User: The target is the pentacotripeptide-repeat region of a PRORP domain-containing protein from Mesangiospermae.

Target sequence: MGLYGCQPNEYTYSYLAKGLCEKGRVSEGIGYYKEMRGKKGLVPTSSTYMILICSLSMERRYEEATEIMFDMLNNSMVPDLLTYKTLLEGICSEGKENEAFELLEEVRKKQGAMGDRTYKNILNGLHFVSQE

Starting binder: GLPETPERFERIMSFLGEHIGEIFRLLKELFAAGPEEADDIEDRIEDVAIEALNYVSKQIAETDDPAVKALLKGFEFFFLLINRFVHLNRDAR

Computed backbone of the complex, before any changes:
Amino acid sequence: MGLYGCQPNEYTYSYLAKGLCEKGRVSEGIGYYKEMRGKKGLVPTSSTYMILICSLSMERRYEEATEIMFDMLNNSMVPDLLTYKTLLEGICSEGKENEAFELLEEVRKKQGAMGDRTYKNILNGLHFVSQE
Amino acid sequence: GLPETPERFERIMSFLGEHIGEIFRLLKELFAAGPEEADDIEDRIEDVAIEALNYVSKQIAETDDPAVKALLKGFEFFFLLINRFVHLNRDAR
């Protein structure tokens, strides 16, 4: 059995990154994400992207979460509503409302990234959070 | 915020209950479906969940009572998880 048969693939890296983030070891999970994207040129699974973005957002690491969200979108994968709201409402709740609204509009412009009902829900949520 | 009345609370719970019921009916259809029906059923589940999300988000914003707001946020989270389930179920195919 050669080393080729034991080499990590995108599912191996995704499993490790996702598992570490789920255990609260977010920086270690991000480390595996960076290795797979940088050294290996591999793309995470959709569920792994979403856990990375949400985990970073919950730790208030919004710039990193935003970068990963655009990496996901640029690889033709669309975040679910919980992922979008976790990031955008998180930014808004820290008093960075203008950044959250600008980011929402930037994402909205990407073809296929966000349907009208999803956009309306997020926009309304940002307005309500920003009034608090 | 709007006044919290028993009538308003009952309307909210009725709306959410109807949408939850529809989601469970559609989930049952989904688990019985072949691959060619799954996308249409998943579209319907997503539509119901997002409609409920839009409604409950508005009710949360219009509710001042912390206990009612917390309950509504629980429903919001449920519909977000349904949306995620459908999202990931499509990806697995």

All structures and binding outcomes here are model predictions, not experimental measurements.

What does Leu53→Tyr do to the binder?

Advisor: Leu53, in helix 2, only grazes the target's Leu81 and Asn121. The candidate comes out far behind the starting design in the prediction, with no reliable binding pose. The larger ring may not fit here.

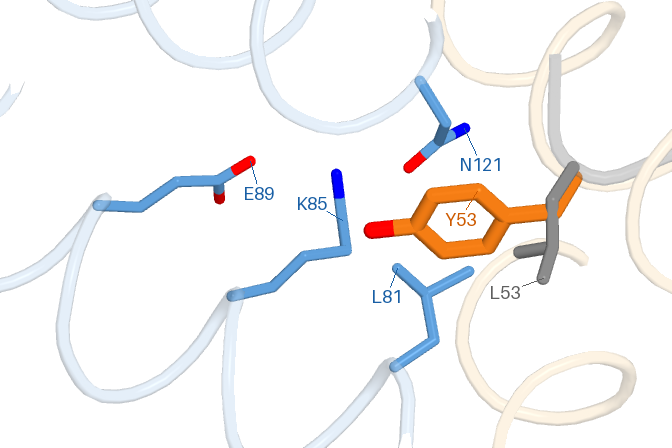
Leu53→Tyr overlaid on the earlier pose near target Leu81 and Asn121, with the old side chain gray, the new one orange and target residues blue. Throughout, dashed lines are the polar contacts of just the one model drawn; the text follows the consensus of the predictions, so the two can differ.

User: What about Ile50→Arg with Phe77→Thr?

Advisor: Ile50, in helix 2, rests against target Arg117, while Phe77, in helix 3, brushes target Leu82. The prediction puts this pair far behind and cannot place the binder confidently. Two neighbouring arginines could repel, though neither change is tested alone.

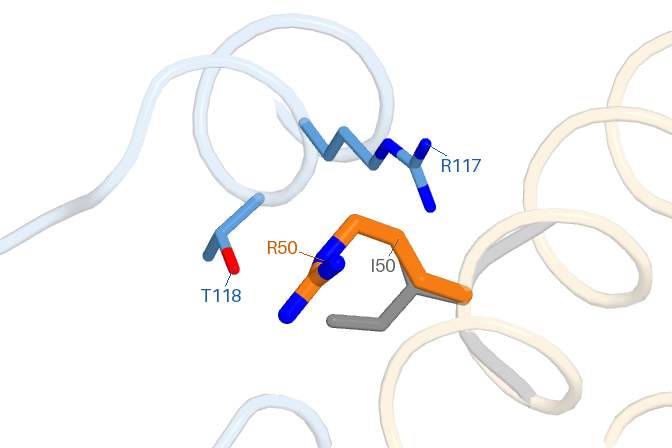
Ile50→Arg overlaid on the earlier pose beside target Arg117 and Thr118.

User: And His87→Ala?

Advisor: His87, in helix 3, lies against the target's Met50 and Asp80 and hydrogen-bonds to its Val78 backbone. Alanine falls far behind in the prediction, without a dependable pose. A methyl group probably replaces neither the ring's packing nor its hydrogen bond.

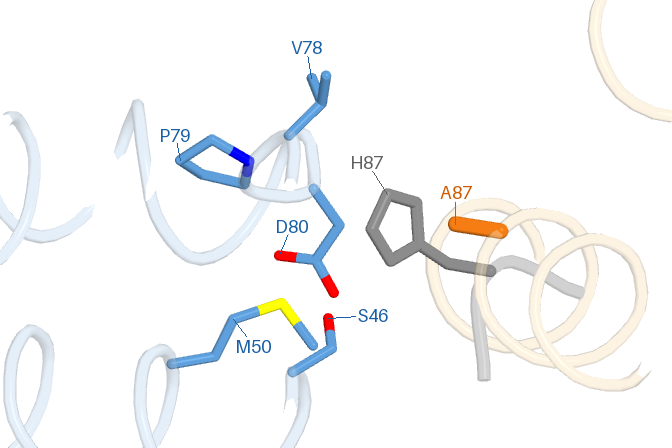
His87→Ala with target Met50, Val78 and Asp80.

User: How do Phe77→Met and Leu80→Phe fare together?

Advisor: Phe77 lightly touches target Leu82, and the binder's Leu80, also in helix 3, nestles against target Leu81 and Leu82. The candidate is predicted far behind, its placement uncertain. A rigid ring at 80 might crowd those leucines, but the methionine could contribute too.

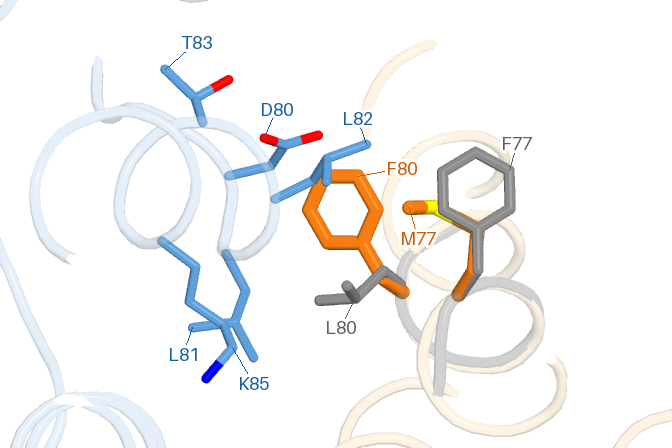
Leu80→Phe and Phe77→Met overlaid on the earlier pose near target Leu81 and Leu82.

User: What happens with Glu76→Leu and His87→Asn?

Advisor: Glu76, in helix 3, just reaches target Lys85, and His87 has its ring contacts and bond to target Val78. Together the changes land far behind in the prediction, with no convincing pose. Losing the ring would fit the alanine result, although the effects cannot be separated.

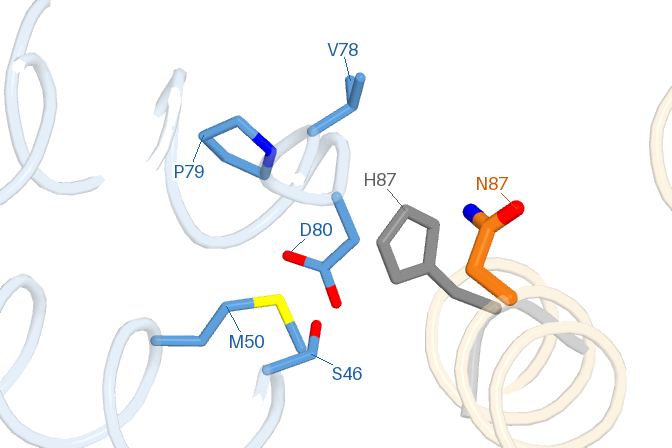
His87→Asn overlaid on the earlier pose near target Met50, Val78 and Asp80.

User: What about Arg84→Tyr?

Advisor: Arg84, in helix 3, packs against the target's Asp80 and Leu82, forms a salt bridge with that aspartate and hydrogen-bonds to target Thr83. Tyrosine comes out far behind in the prediction, and no pose is trustworthy. A neutral ring cannot form the salt bridge, which likely matters.

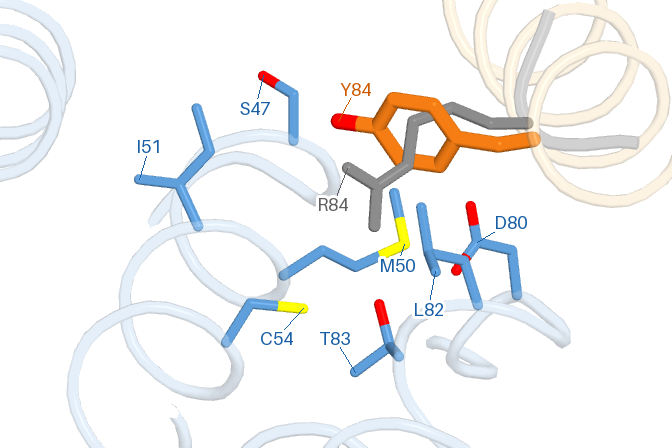
Arg84→Tyr overlaid on the earlier pose near target Asp80, Leu82 and Thr83.

User: And Asp91→Arg?

Advisor: Asp91, in helix 3, hydrogen-bonds to target Ser46. The prediction is about level, so the starting design remains the incumbent. Arginine lies against target Met77 instead, perhaps trading one modest contact for another.

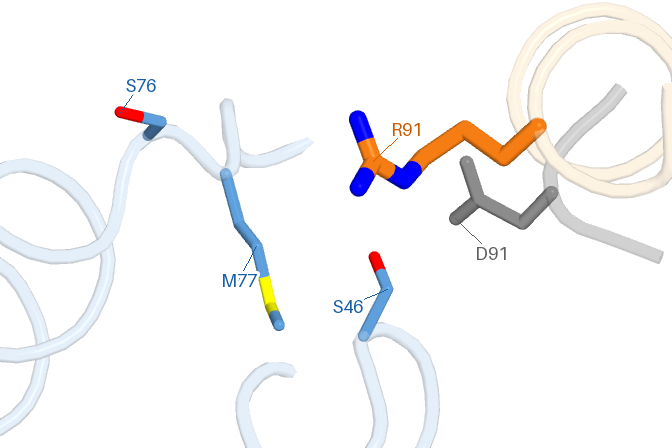
Asp91→Arg with target Ser46 and Met77.

User: What does Arg84→His do?

Advisor: It replaces the arginine bonded to target Asp80 and Thr83. The predicted result is far behind, with no settled pose. Histidine is shorter and mostly uncharged, so it probably cannot maintain those bonds.

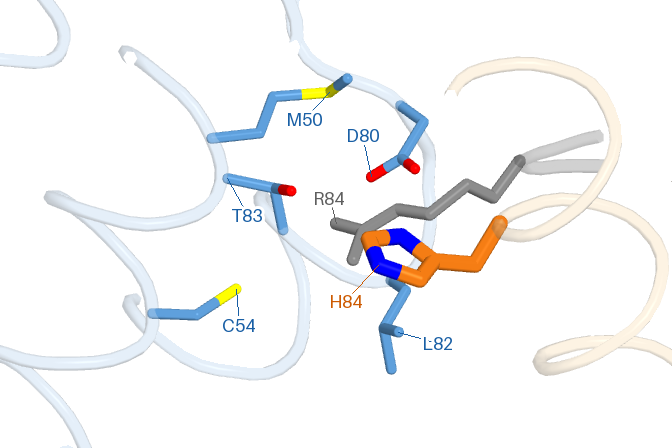
Arg84→His with target Asp80, Leu82 and Thr83.

User: How about Ser57→Asp?

Advisor: Ser57, in helix 2, makes only glancing contact with target Asn121 and Phe128. This candidate comes out ahead in the prediction and becomes the incumbent. Aspartate forms a salt bridge with target Lys85 and packs against Phe128. The gain likely comes from giving that lysine an oppositely charged partner.

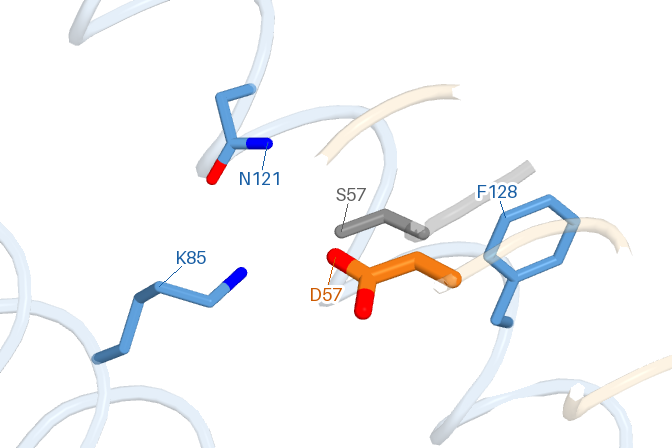
Ser57→Asp with target Lys85, Asn121 and Phe128.

User: With Asp57 in place, what about Phe77→Arg?

Advisor: Phe77 sits at the fringe of target Leu82. The candidate roughly ties with the incumbent in the prediction and is not kept. Arginine touches that leucine just as lightly, suggesting that an aromatic ring is dispensable here.

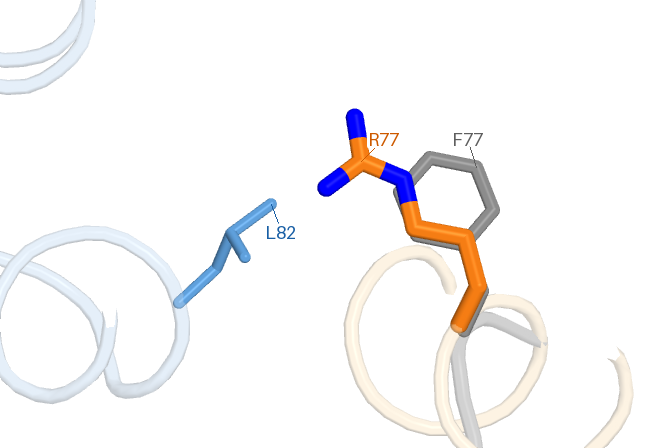
Phe77→Arg beside target Leu82.

User: And Ala61→His?

Advisor: Ala61, in helix 2, sits against target Phe128. Histidine moves ahead in the prediction and joins Asp57 in the incumbent. It retains that contact and reaches target Gln131, packing against it and forming a hydrogen bond. The longer, polar side chain seems to extend the interface.

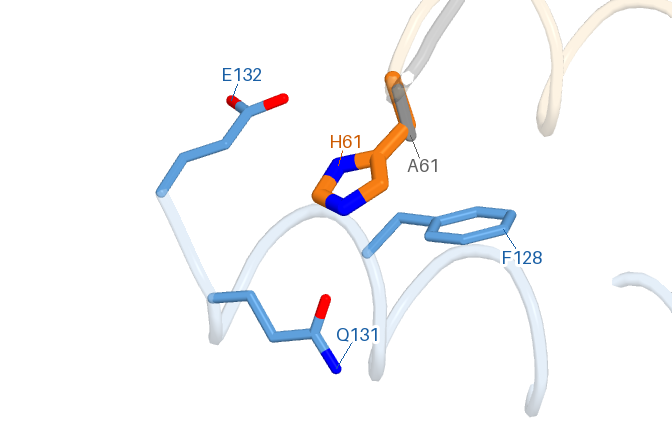
Ala61→His with target Phe128, Gln131 and Glu132.

User: What about Ile50→Arg with Asp91→Leu?

Advisor: Ile50 leans on target Arg117, and Asp91 is the residue that bonded to target Ser46 at the start. The pair finishes far behind in the prediction, lacking a reliable pose. Both candidates with Arg50 fare poorly, which hints at charge repulsion, but each carries a second change.

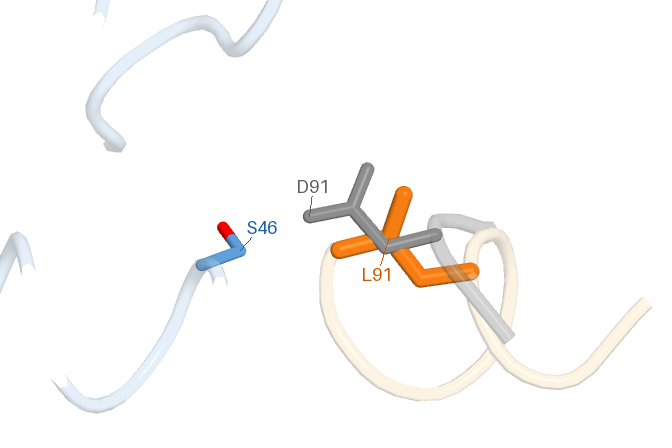
Asp91→Leu overlaid on the earlier pose beside target Ser46.

User: How do Asn54→Asp and His87→Tyr fare?

Advisor: Asn54, in helix 2, hydrogen-bonds to target Asn121. His87 contacts the target's Met50, Val78 and Asp80 and bonds to the Val78 backbone. The prediction puts the candidate ahead, and both changes enter the incumbent.

Asp54 preserves the bond to Asn121, while Tyr87 keeps the histidine's contacts and adds target Ser46. Elsewhere, binder Asp47 gains a backbone hydrogen bond with target Arg117, and binder Arg84 settles against target Met50. Binder Glu46 loses its salt bridge to Arg117, and binder Asn83 and Leu88 stop packing against target Leu81 and Met50, respectively. The larger ring may cover its patch more fully, but neither change can be credited alone.

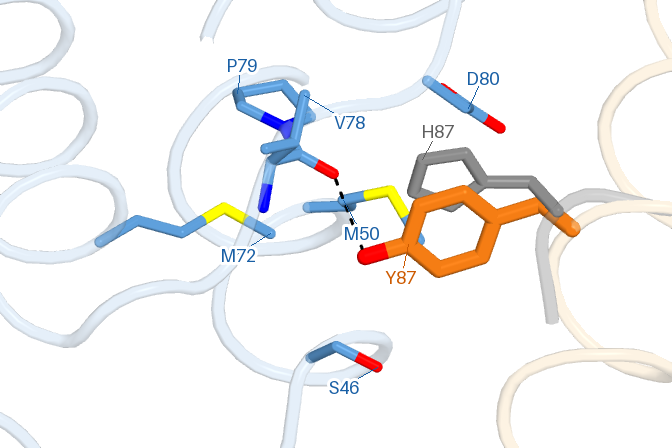
His87→Tyr with target Ser46, Met50, Val78 and Asp80.

User: What does Lys58→Val do?

Advisor: Lys58, in helix 2, lies against target Phe128. The prediction barely moves, so lysine stays. Valine touches the same ring, suggesting that this contact depends on nonpolar atoms more than on charge.

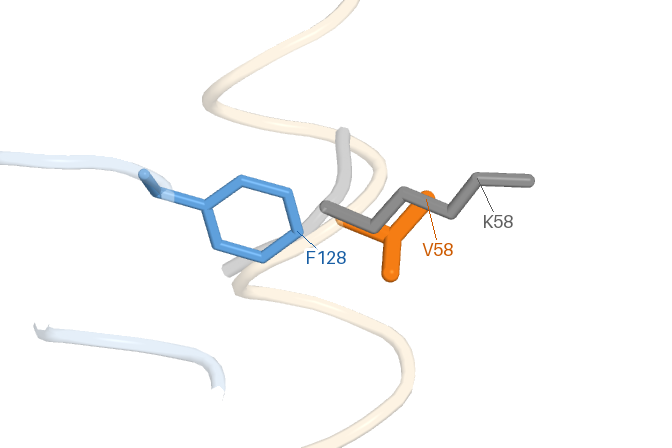
Lys58→Val beside target Phe128.

User: And Leu80→Pro with Asp91→Glu?

Advisor: Binder Leu80 now packs against the target's Leu81, Leu82 and Lys85, while Asp91 only skims its Ser46. This candidate drops far behind in the prediction, with no clear pose. Proline could disrupt helix 3 and remove the leucine's packing, making it the likelier cause, though it is not isolated.

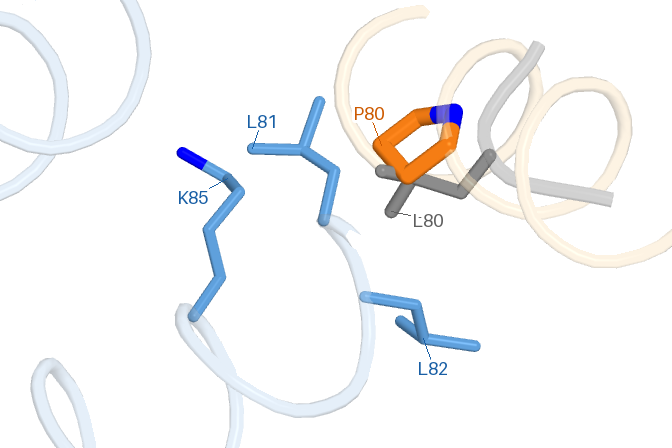
Leu80→Pro with target Leu81, Leu82 and Lys85.

User: What about Glu76→Asn with Arg84→Lys?

Advisor: Glu76 sits near a like charge, target Glu89. Arg84 contacts target Met50 and bonds to target Asp80 and Thr83. The pair comes out far behind in the prediction.

Asn76 has no consistent target contact. Lys84 keeps the salt bridge and packs against target Asp80 and Leu82, but loses Met50 and the Thr83 bond. Binder Asn83 also loses its hydrogen bond to the target's Leu81 backbone. Charge alone may not replace arginine's branched, hydrogen-bonding tip, although the change at 76 could share the blame.

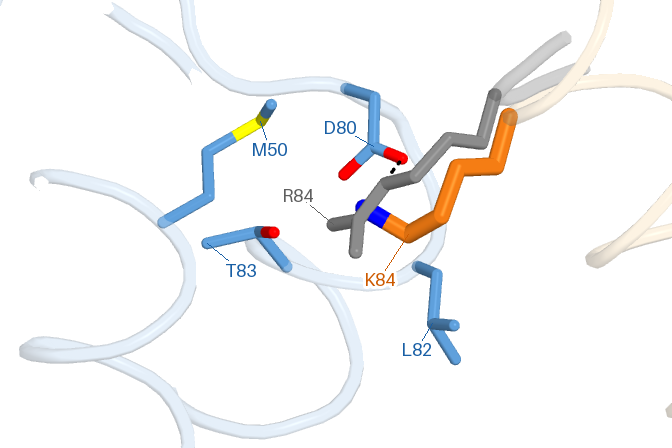
Arg84→Lys with target Met50, Asp80, Leu82 and Thr83.

User: And Leu53→Arg?

Advisor: Leu53 still makes only faint contact with target Leu81 and Asn121. Arginine trails far behind in the prediction, with no dependable pose. As with tyrosine, the extra size may be a problem, but leucine's sparse contacts do not explain so large a loss.

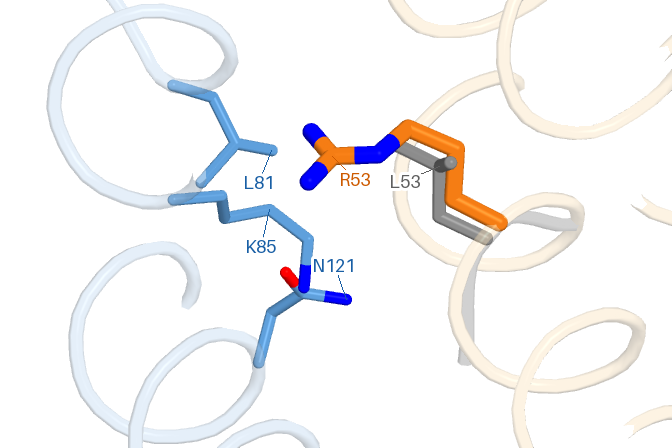
Leu53→Arg overlaid on the earlier pose near target Leu81, Lys85 and Asn121.

User: Which design is best overall, and what does this target want?

Advisor: The best carries Asn54→Asp, Ser57→Asp, Ala61→His and His87→Tyr. It comes out far ahead of the start in the prediction, with a confidently modelled interface.

Final binder: GLPETPERFERIMSFLGEHIGEIFRLLKELFAAGPEEADDIEDRIEDVAIEALDYVDKQIHETDDPAVKALLKGFEFFFLLINRFVYLNRDAR

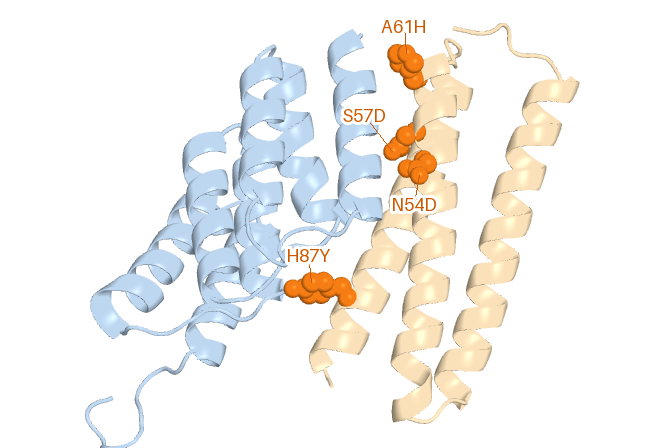
The final complex, with the target pale blue, the binder pale orange and the side chains that differ from the start as orange spheres.

On binder helix 2, the predictions favor acidic and polar partners for the target's charged and polar groups: Asp47 for Arg117, Asp54 for Asn121, Asp57 for Lys85 and His61 for Gln131. Binder Ile50 supplies packing against Arg117, and binder positions 57, 58 and 61 gather around target Phe128.

On helix 3, they favor leucine at 80 against target Leu81 and Leu82, and arginine at 84 for target Asp80 and Thr83. Position 87 suits a hydrogen-bonding ring that covers target Met50 and reaches the Val78 backbone. Binder Asn83, never varied, bonds to the target's Leu81 backbone.

Binder positions 58, 77 and 91 each tolerate a very different side chain. The predictions argue against larger residues at 53, replacing Arg84 or removing the ring at 87. Less certainly, because the evidence comes from paired changes, they discourage arginine at 50 and phenylalanine or proline at 80.